Interviewer: Which surface of the target, a CdiI immunity protein domain-containing protein from Enterobacterales, does this nanobody cover?

Designer: A mostly helical patch, where small nonpolar side chains and tyrosines lie among charged groups. All structures and binding outcomes here come from computation, not measurement.

Interviewer: The target sequence is: MSYLLRCYFNQDFEVLFGNADETLAAYKATETVEERLQMKAEIDYLLALSLPDDELQDILLNKIDCNYYYPNEWSSSEEWLRHIYKQMN

The starting nanobody is: QVQLQESGGGLVQPGGSLRLSCAASGTTISNNGQGWYRQAPGKERELVASILSTGTTLYAESVEGRFTISRDNVKNTLYLQMNSLKPEDTAMYYCRDYWDGSWGQGTQVTVSS

Modelled complex:
């Protein structure tokens, strides 16, 4: 999952890929099944921890450095992570 | 709609065993990750065991070596085999599917002499 956020949701993602869902579609179309499965397992791990949203937000936006500000469009970090998860099926 | 139904709880003596079941509908558990959690009275809900979408299993330190998470993909059912039970394992046990974020209703496990 950190690979997706660092490499696809970089500073230029809107120019490179478009909106967030178009960025996810580019990831899905470009990367292997094995990479997508590993990304799902990383999401499983984060969701299993049931972290407070402020801690999870800090991880995604600051520590991993995701450049898509998903809190403007998603009610919580977990809801956005589940959206990503569902898109990879 | 995802629905989860826990069963298999009960009263057991220390050192005993139980197997919990979580029957799922509205989701295919083999595609997703799931976990077992527990909550003792007056305490926060804590992760006991997780099985990731890759099949990798994870356990809380307090239960490692005693509990085993597994699933039967034909029956679409998640299991928790609990061996060498201790009074500290007394709690309401819940299953959770990570795809939907749903919780089951819980099944009570009571370990007492």
């Amino acid at each position: 999952m950190s690979y997706l956020l660092r490499c696809y949701f970089n500073q230029d993602f809107e120019v490179l890929f478009g909106n967030a869902d178009e960025t996810l579609a580019a990831y899905k179309a470009t990367e292997t099944v094995e990479e997508r499965l590993q990304m799902k397992a990383e999401i499983d791990y984060l969701l299993a921890l049931s972290l407070p949203d402020d801690e999870l937000q800090d991880i995604l936006l600051n520590k991993i450095d995701c450049n898509y500000y998903y809190p403007n469009e998603w009610s919580s970090s977990e809801e956005w992570l589940r959206h990503i998860y569902k898109q990879m099926n | 709609q995802v629905q989860l139904q826990e069963s298999g709880g009960g009263l057991v003596q220390p050192g005993g065993s139980l197997r919990l079941s979580c029957a799922a509908s509205g989701t295919t558990i083999s595609n997703n990750g799931q976990g077992w959690y527990r909550q003792a009275p007056g305490k926060e809900r804590e992760l006991v065991a997780s099985i990731l979408s890759t099949g990798t299993t994870l356990y809380a330190e307090s239960v490692e070596g005693r509990f085993t998470i597994s699933r039967d993909n034909v029956k679409n059912t998640l299991y928790l085999q609990m061996n060498s039970l201790k009074p500290e394992d007394t709690a309401m046990y819940y299953c959770r599917d990570y795809w939907d974020g749903s919780w089951g209703q819980g099944t009570q496990v009571t370990v007492s002499s």

How do they meet?

Designer: Numbering each chain sequentially, not by an antibody scheme, CDR1 reaches the target's Lys40 and Tyr85, CDR2 lies along its helix from Leu37 to Tyr45, and CDR3 spans from Asp44 and Ala48 across to Lys86. Each trial mutates the parent, the best binder design so far.

Interviewer: What does G101D do in CDR3?

Designer: It ranks about level, so the parent stays. Glycine only grazes target Arg82, while aspartate forms a salt bridge with it. But the acid also nears target Glu78, which loses its salt bridge to binder Arg96, and binder Tyr37 stops packing against target Ala48. Gains and losses may cancel.

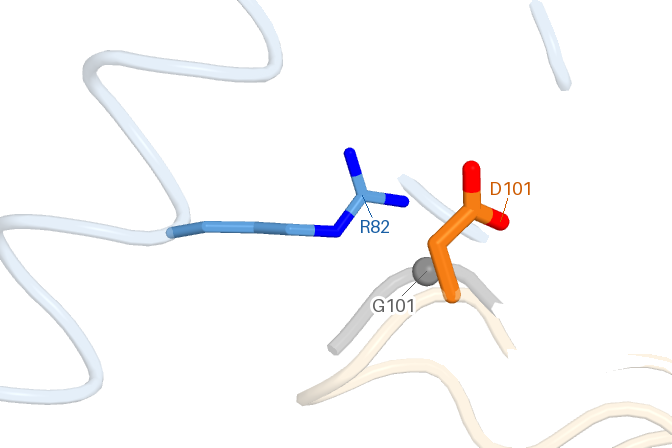
G101D beside target Arg82, with the old side chain gray, the new one orange and target residues blue. The close-ups each come from a single predicted structure, whose polar contacts are dashed; the text follows the consensus of the predictions, so the two can differ.

Interviewer: And N32W, in CDR1?

Designer: It is predicted to weaken binding greatly and is dropped. Asparagine rests against target Tyr85; with tryptophan, no reliable complex emerges. The large ring may not fit there.

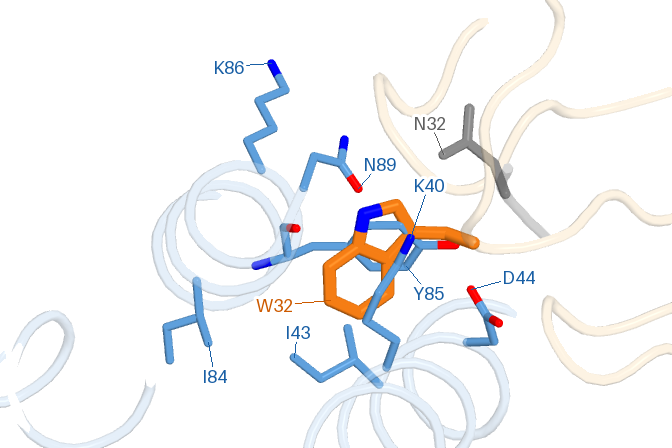
N32W laid onto the parent's pose, near target Lys40, Asp44 and Tyr85.

Interviewer: How about T54N, in CDR2?

Designer: That is expected to help, and it becomes the parent. Asparagine keeps threonine's packing against target Leu37 and Ala41 and adds a hydrogen bond to Gln38. Its amide reaches farther than threonine's hydroxyl, which probably allows the extra bond.

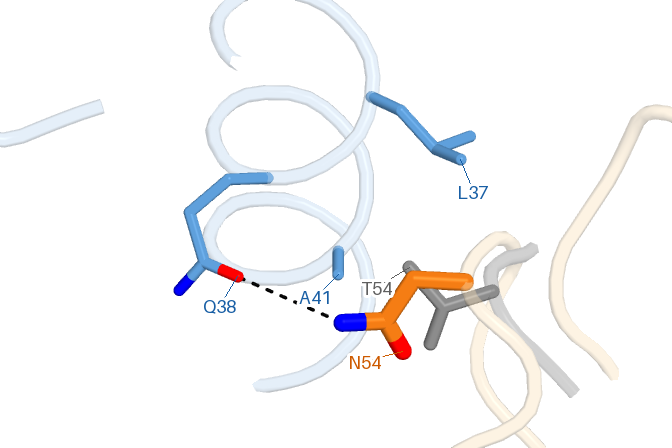
T54N with target Leu37, Gln38 and Ala41.

Interviewer: What of S53A in CDR2 with W99E in CDR3?

Designer: The pair ranks higher, and both carry forward. Alanine gives up serine's side-chain hydrogen bonds to target Ala41 and Asp44, keeps the backbone bond to Asp44, and packs against Lys40. Glutamate, like tryptophan, lies against target Tyr85 and Lys86, but trades a backbone bond to Arg82 for a hydrogen bond to Asn89. Binder Asn32 also regains contact with Tyr85. An acid plausibly suits this basic neighborhood, though this trial cannot divide the credit.

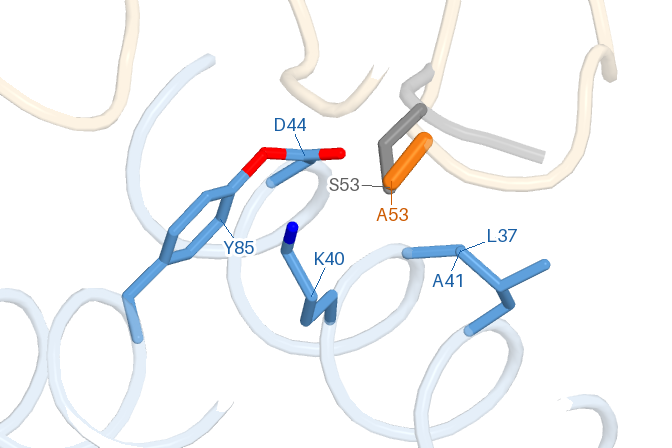
S53A with target Lys40, Ala41 and Asp44.

Interviewer: Does L52F, in CDR2, change anything?

Designer: The prediction is essentially unchanged, so leucine stays. Both side chains cover target Ala41 and Asp44. The ring also reaches Tyr45, but that extra contact brings no evident benefit.

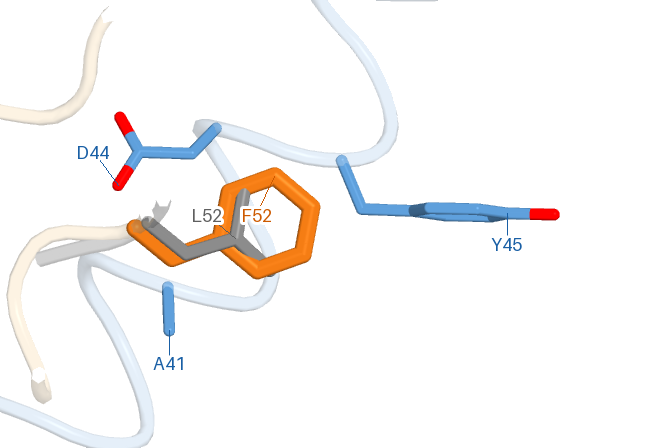
L52F with target Ala41, Asp44 and Tyr45.

Interviewer: Suppose L52F comes with A53S.

Designer: That scores below the parent and is set aside. Phenylalanine again reaches target Tyr45, serine restores its side-chain bond to Asp44, and binder Gly33 gains a backbone bond to Asp44 too. Since L52F alone is neutral, serine is the likely cause. Burying a hydroxyl may cost more than its hydrogen bond repays.

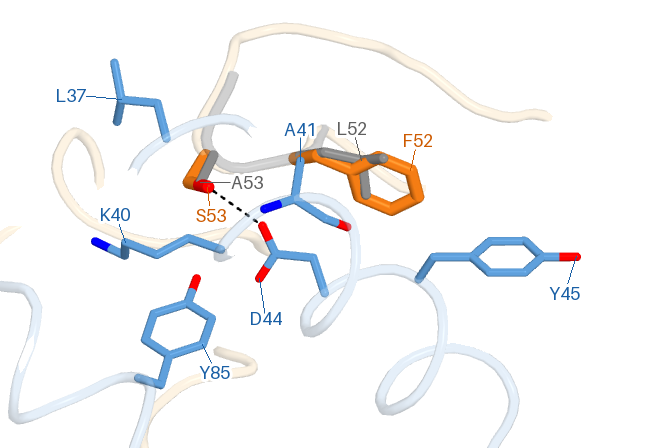
L52F and A53S with target Lys40, Ala41, Asp44 and Tyr45.

Interviewer: And S50R with L52Y, both in CDR2?

Designer: This is expected to be a much weaker binder, so neither stays. Arginine, like serine, only brushes target Ala48, and tyrosine adds contact with Tyr45. Despite small gains elsewhere, binder Tyr37 loses its hydrogen bond to target Ala48, binder Ala53 its bond to Asp44, and binder Asn54 its packing against Leu37. The two larger residues may shift the binder's seating.

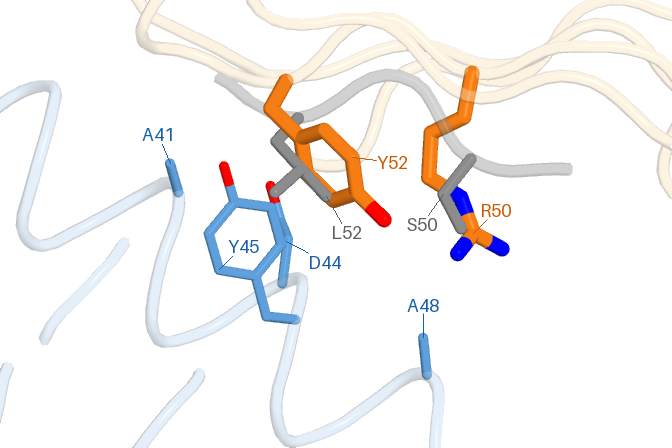
S50R and L52Y with target Ala41, Asp44, Tyr45 and Ala48.

Interviewer: What happens with N31G in CDR1 and G55D in CDR2?

Designer: Together they are predicted to strengthen binding, making a new parent. Glycine keeps asparagine's backbone bond to target Lys40, and binder Asn32 gains a hydrogen bond to that lysine. Position 55 has no lasting target contact either way. Glycine's flexibility may let CDR1 settle, but a contribution from the aspartate cannot be excluded.

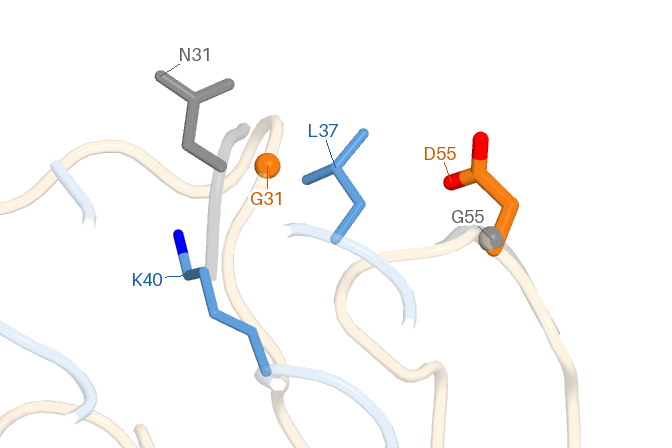
N31G and G55D with target Leu37 and Lys40.

Interviewer: How does N32R fare with E99D?

Designer: The combination ranks lower and is discarded. Arginine loses asparagine's bond to target Lys40 and only skims Asp44 and Tyr85. The shorter aspartate keeps target Tyr85 and gains a backbone bond to Arg82, but loses Lys86 and Asn89. Either mutation could be responsible.

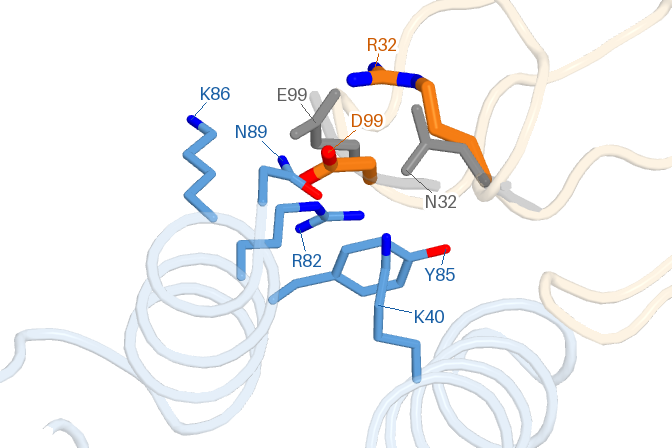
N32R and E99D with target Lys40, Arg82, Tyr85, Lys86 and Asn89.

Interviewer: And E99D with S50N instead?

Designer: That is also expected to hurt, and the parent stands. Binder position 50 still hardly meets target Ala48, while aspartate again loses Lys86 and Asn89. The repeated loss suggests that glutamate's length matters beyond its charge, although E99D is not tested alone.

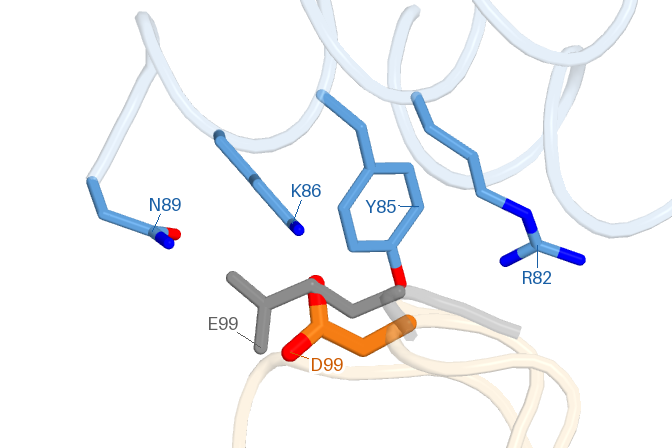
E99D with target Arg82, Tyr85, Lys86 and Asn89.

Interviewer: What about N54T with Y98I in CDR3?

Designer: The variant scores below the parent and is not kept. Threonine forfeits the bond to target Gln38, undoing an earlier gain. Isoleucine keeps tyrosine's contacts with target Asp44 and Arg82 but swaps Ala48 for Leu47 and Tyr85. Binder Arg96 loses its bond to the target's Leu47 backbone, and new packing elsewhere apparently does not compensate. The reversion alone could explain the drop, so isoleucine's effect is uncertain.

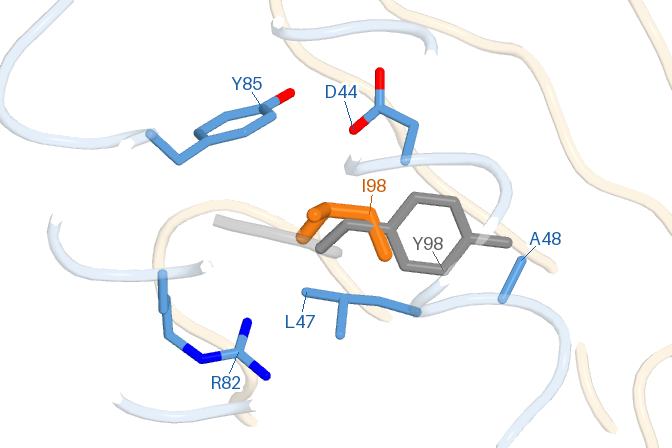
Y98I with target Asp44, Leu47, Ala48, Arg82 and Tyr85.

Interviewer: Take G31H with L52I.

Designer: Predicted binding weakens sharply, so both are dropped. Histidine keeps the backbone bond to target Lys40, and isoleucine still covers Ala41 and Asp44. Yet binder Asn32 and Asn54 lose their bonds to target Lys40 and Gln38, while binder Arg96 regains its salt bridge to Glu78. Added bulk at 31 or branching at 52 may displace the neighbors.

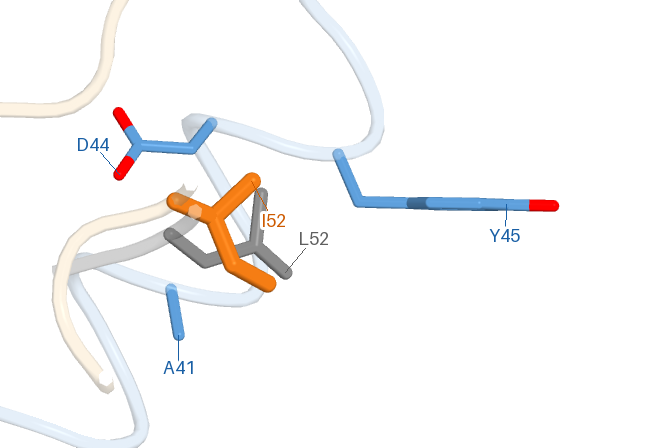
L52I with target Ala41, Asp44 and Tyr45.

Interviewer: And S30E in CDR1 with D100Y in CDR3?

Designer: They rank alongside the parent, which is retained. Neither serine nor glutamate holds a contact with the target. Tyrosine packs against target Lys86, where aspartate only grazes it and Arg82. Both positions seem peripheral.

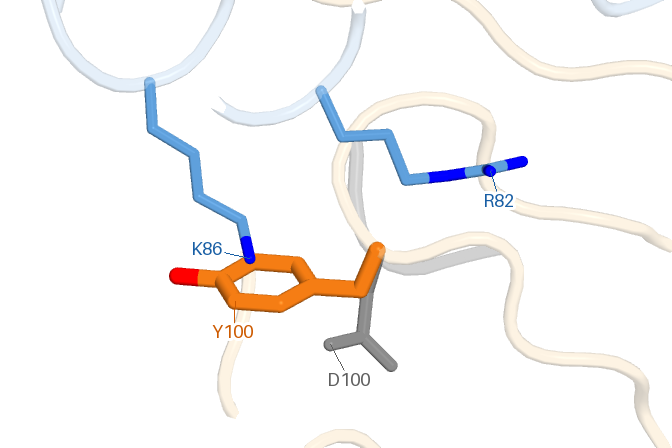
D100Y with target Arg82 and Lys86.

Interviewer: What does G33A in CDR1 do with A53Y?

Designer: The pair ranks far lower and is rejected. In the parent, the Gly33 backbone bonds to target Asp44 and Tyr85, while Ala53 sits against Lys40 and bonds to Asp44. The variant has no dependable pose. Both sites probably have little spare room, though either could be the obstacle.

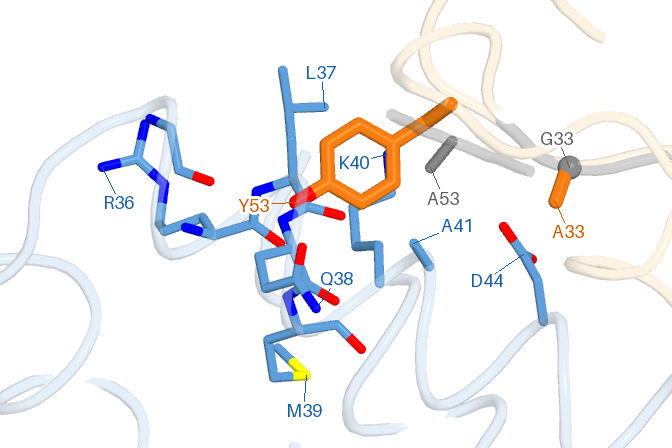
G33A and A53Y laid onto the parent's pose, near target Leu37, Lys40, Ala41 and Asp44.

Interviewer: How about R96W and Y98F, in CDR3?

Designer: They are expected to hurt badly, and neither is kept. Arginine bonds to the target's Leu47 backbone, despite the nearby positive charge of Arg82, and tyrosine packs against target Asp44 and Ala48. No convincing complex remains to inspect. Tryptophan is the more drastic change, but the missing tyrosine hydroxyl may matter too.

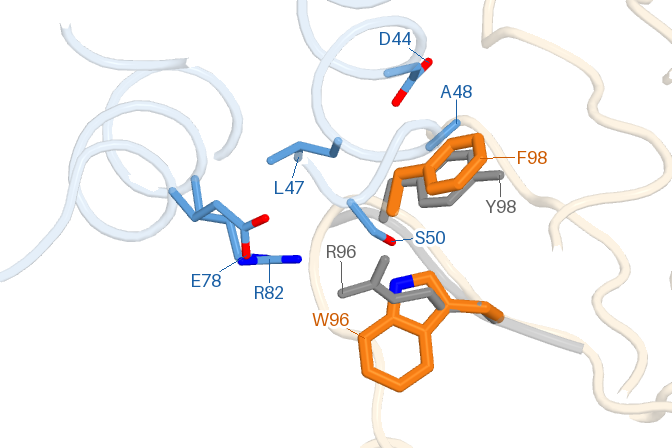
R96W and Y98F laid onto the parent's pose, near target Asp44, Leu47, Ala48 and Arg82.

Interviewer: And G31H with G33S?

Designer: That scores far below the parent and is dropped. The glycines make backbone bonds to target Lys40, Asp44 and Tyr85, and without them the binder's placement is uncertain. Side chains may crowd this close approach or disfavor the loop's shape.

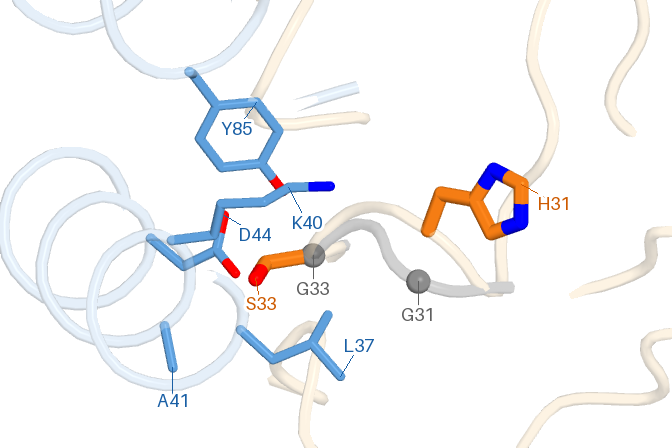
G31H and G33S laid onto the parent's pose, near target Lys40, Asp44 and Tyr85.

Interviewer: What about N32T with G101K?

Designer: A far weaker binder is expected, so the parent remains. Asparagine links target Lys40 and Tyr85, and glycine lies just beside Arg82; the variant yields no trustworthy pose. Threonine may be too short for that link, or lysine may repel Arg82.

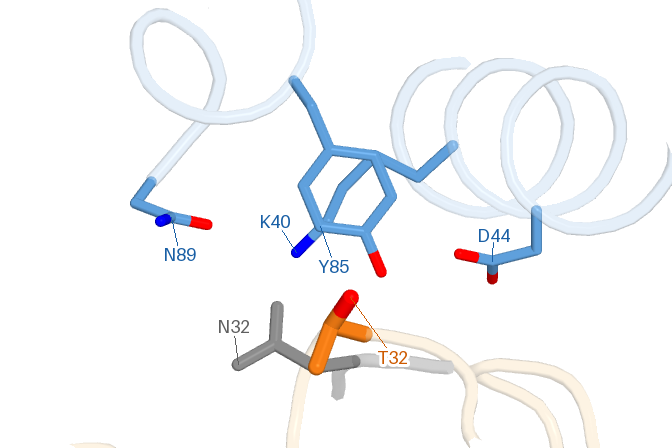
N32T laid onto the parent's pose, near target Lys40, Asp44, Tyr85 and Asn89.

Interviewer: And G101D on the present parent?

Designer: Now it is predicted to weaken binding greatly, and it is not kept. Glycine's light touch on target Arg82 gives way to no credible pose, so contacts cannot explain the result. The same mutation is neutral in the starting design. Perhaps the acids added since, particularly binder Glu99, make another negative charge near target Glu78 harder to accommodate.

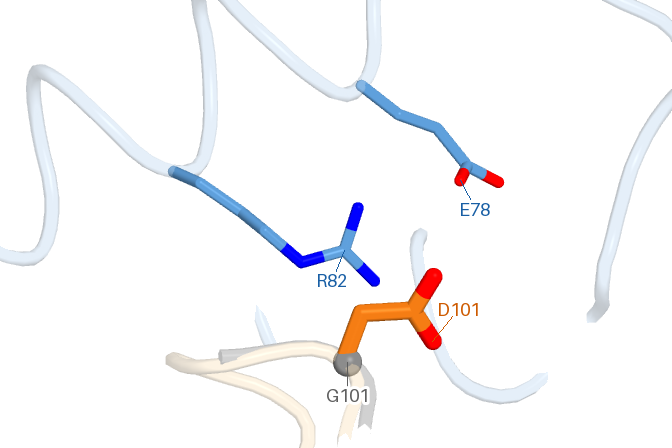
G101D laid onto the parent's pose, with target Glu78 and Arg82.

Interviewer: Which design comes out best overall?

Designer: The one carrying N31G, S53A, T54N, G55D and W99E. It ranks far above the start, with a confidently predicted interface.

Its sequence is: QVQLQESGGGLVQPGGSLRLSCAASGTTISGNGQGWYRQAPGKERELVASILANDTTLYAESVEGRFTISRDNVKNTLYLQMNSLKPEDTAMYYCRDYEDGSWGQGTQVTVSS

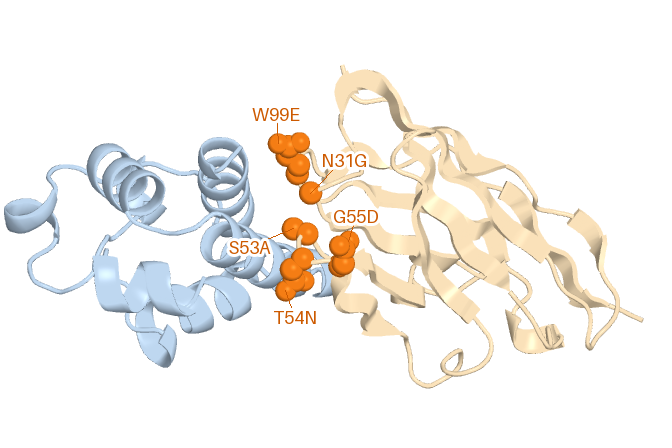
The whole final complex, with the target pale blue, the binder pale orange and side chains that differ from the start as orange spheres.

Interviewer: So what does this target want from a binder?

Designer: The predictions favor a compact CDR1, with Gly31 and Gly33 offering their backbones to target Lys40, Asp44 and Tyr85, and Asn32 linking Lys40 and Tyr85. In CDR2 they favor leucine, or equally phenylalanine, at 52, a small nonpolar Ala53, and an amide at 54 that reaches target Gln38. Binder Leu58 covers target Tyr45, and framework Tyr37 holds Ala48, though neither is varied. In CDR3, they favor keeping Arg96 for the target's Leu47 backbone, Tyr98 over Asp44 and Ala48, and a glutamate at 99 long enough to reach Lys86 and Asn89.

They argue against bulk at binder positions 31 to 33 and 53, a shorter acid at 99, and charge at 101, although much of that evidence comes from paired mutations. An added contact does not guarantee better predicted binding, and a mutation tolerated in one parent may be costly in another.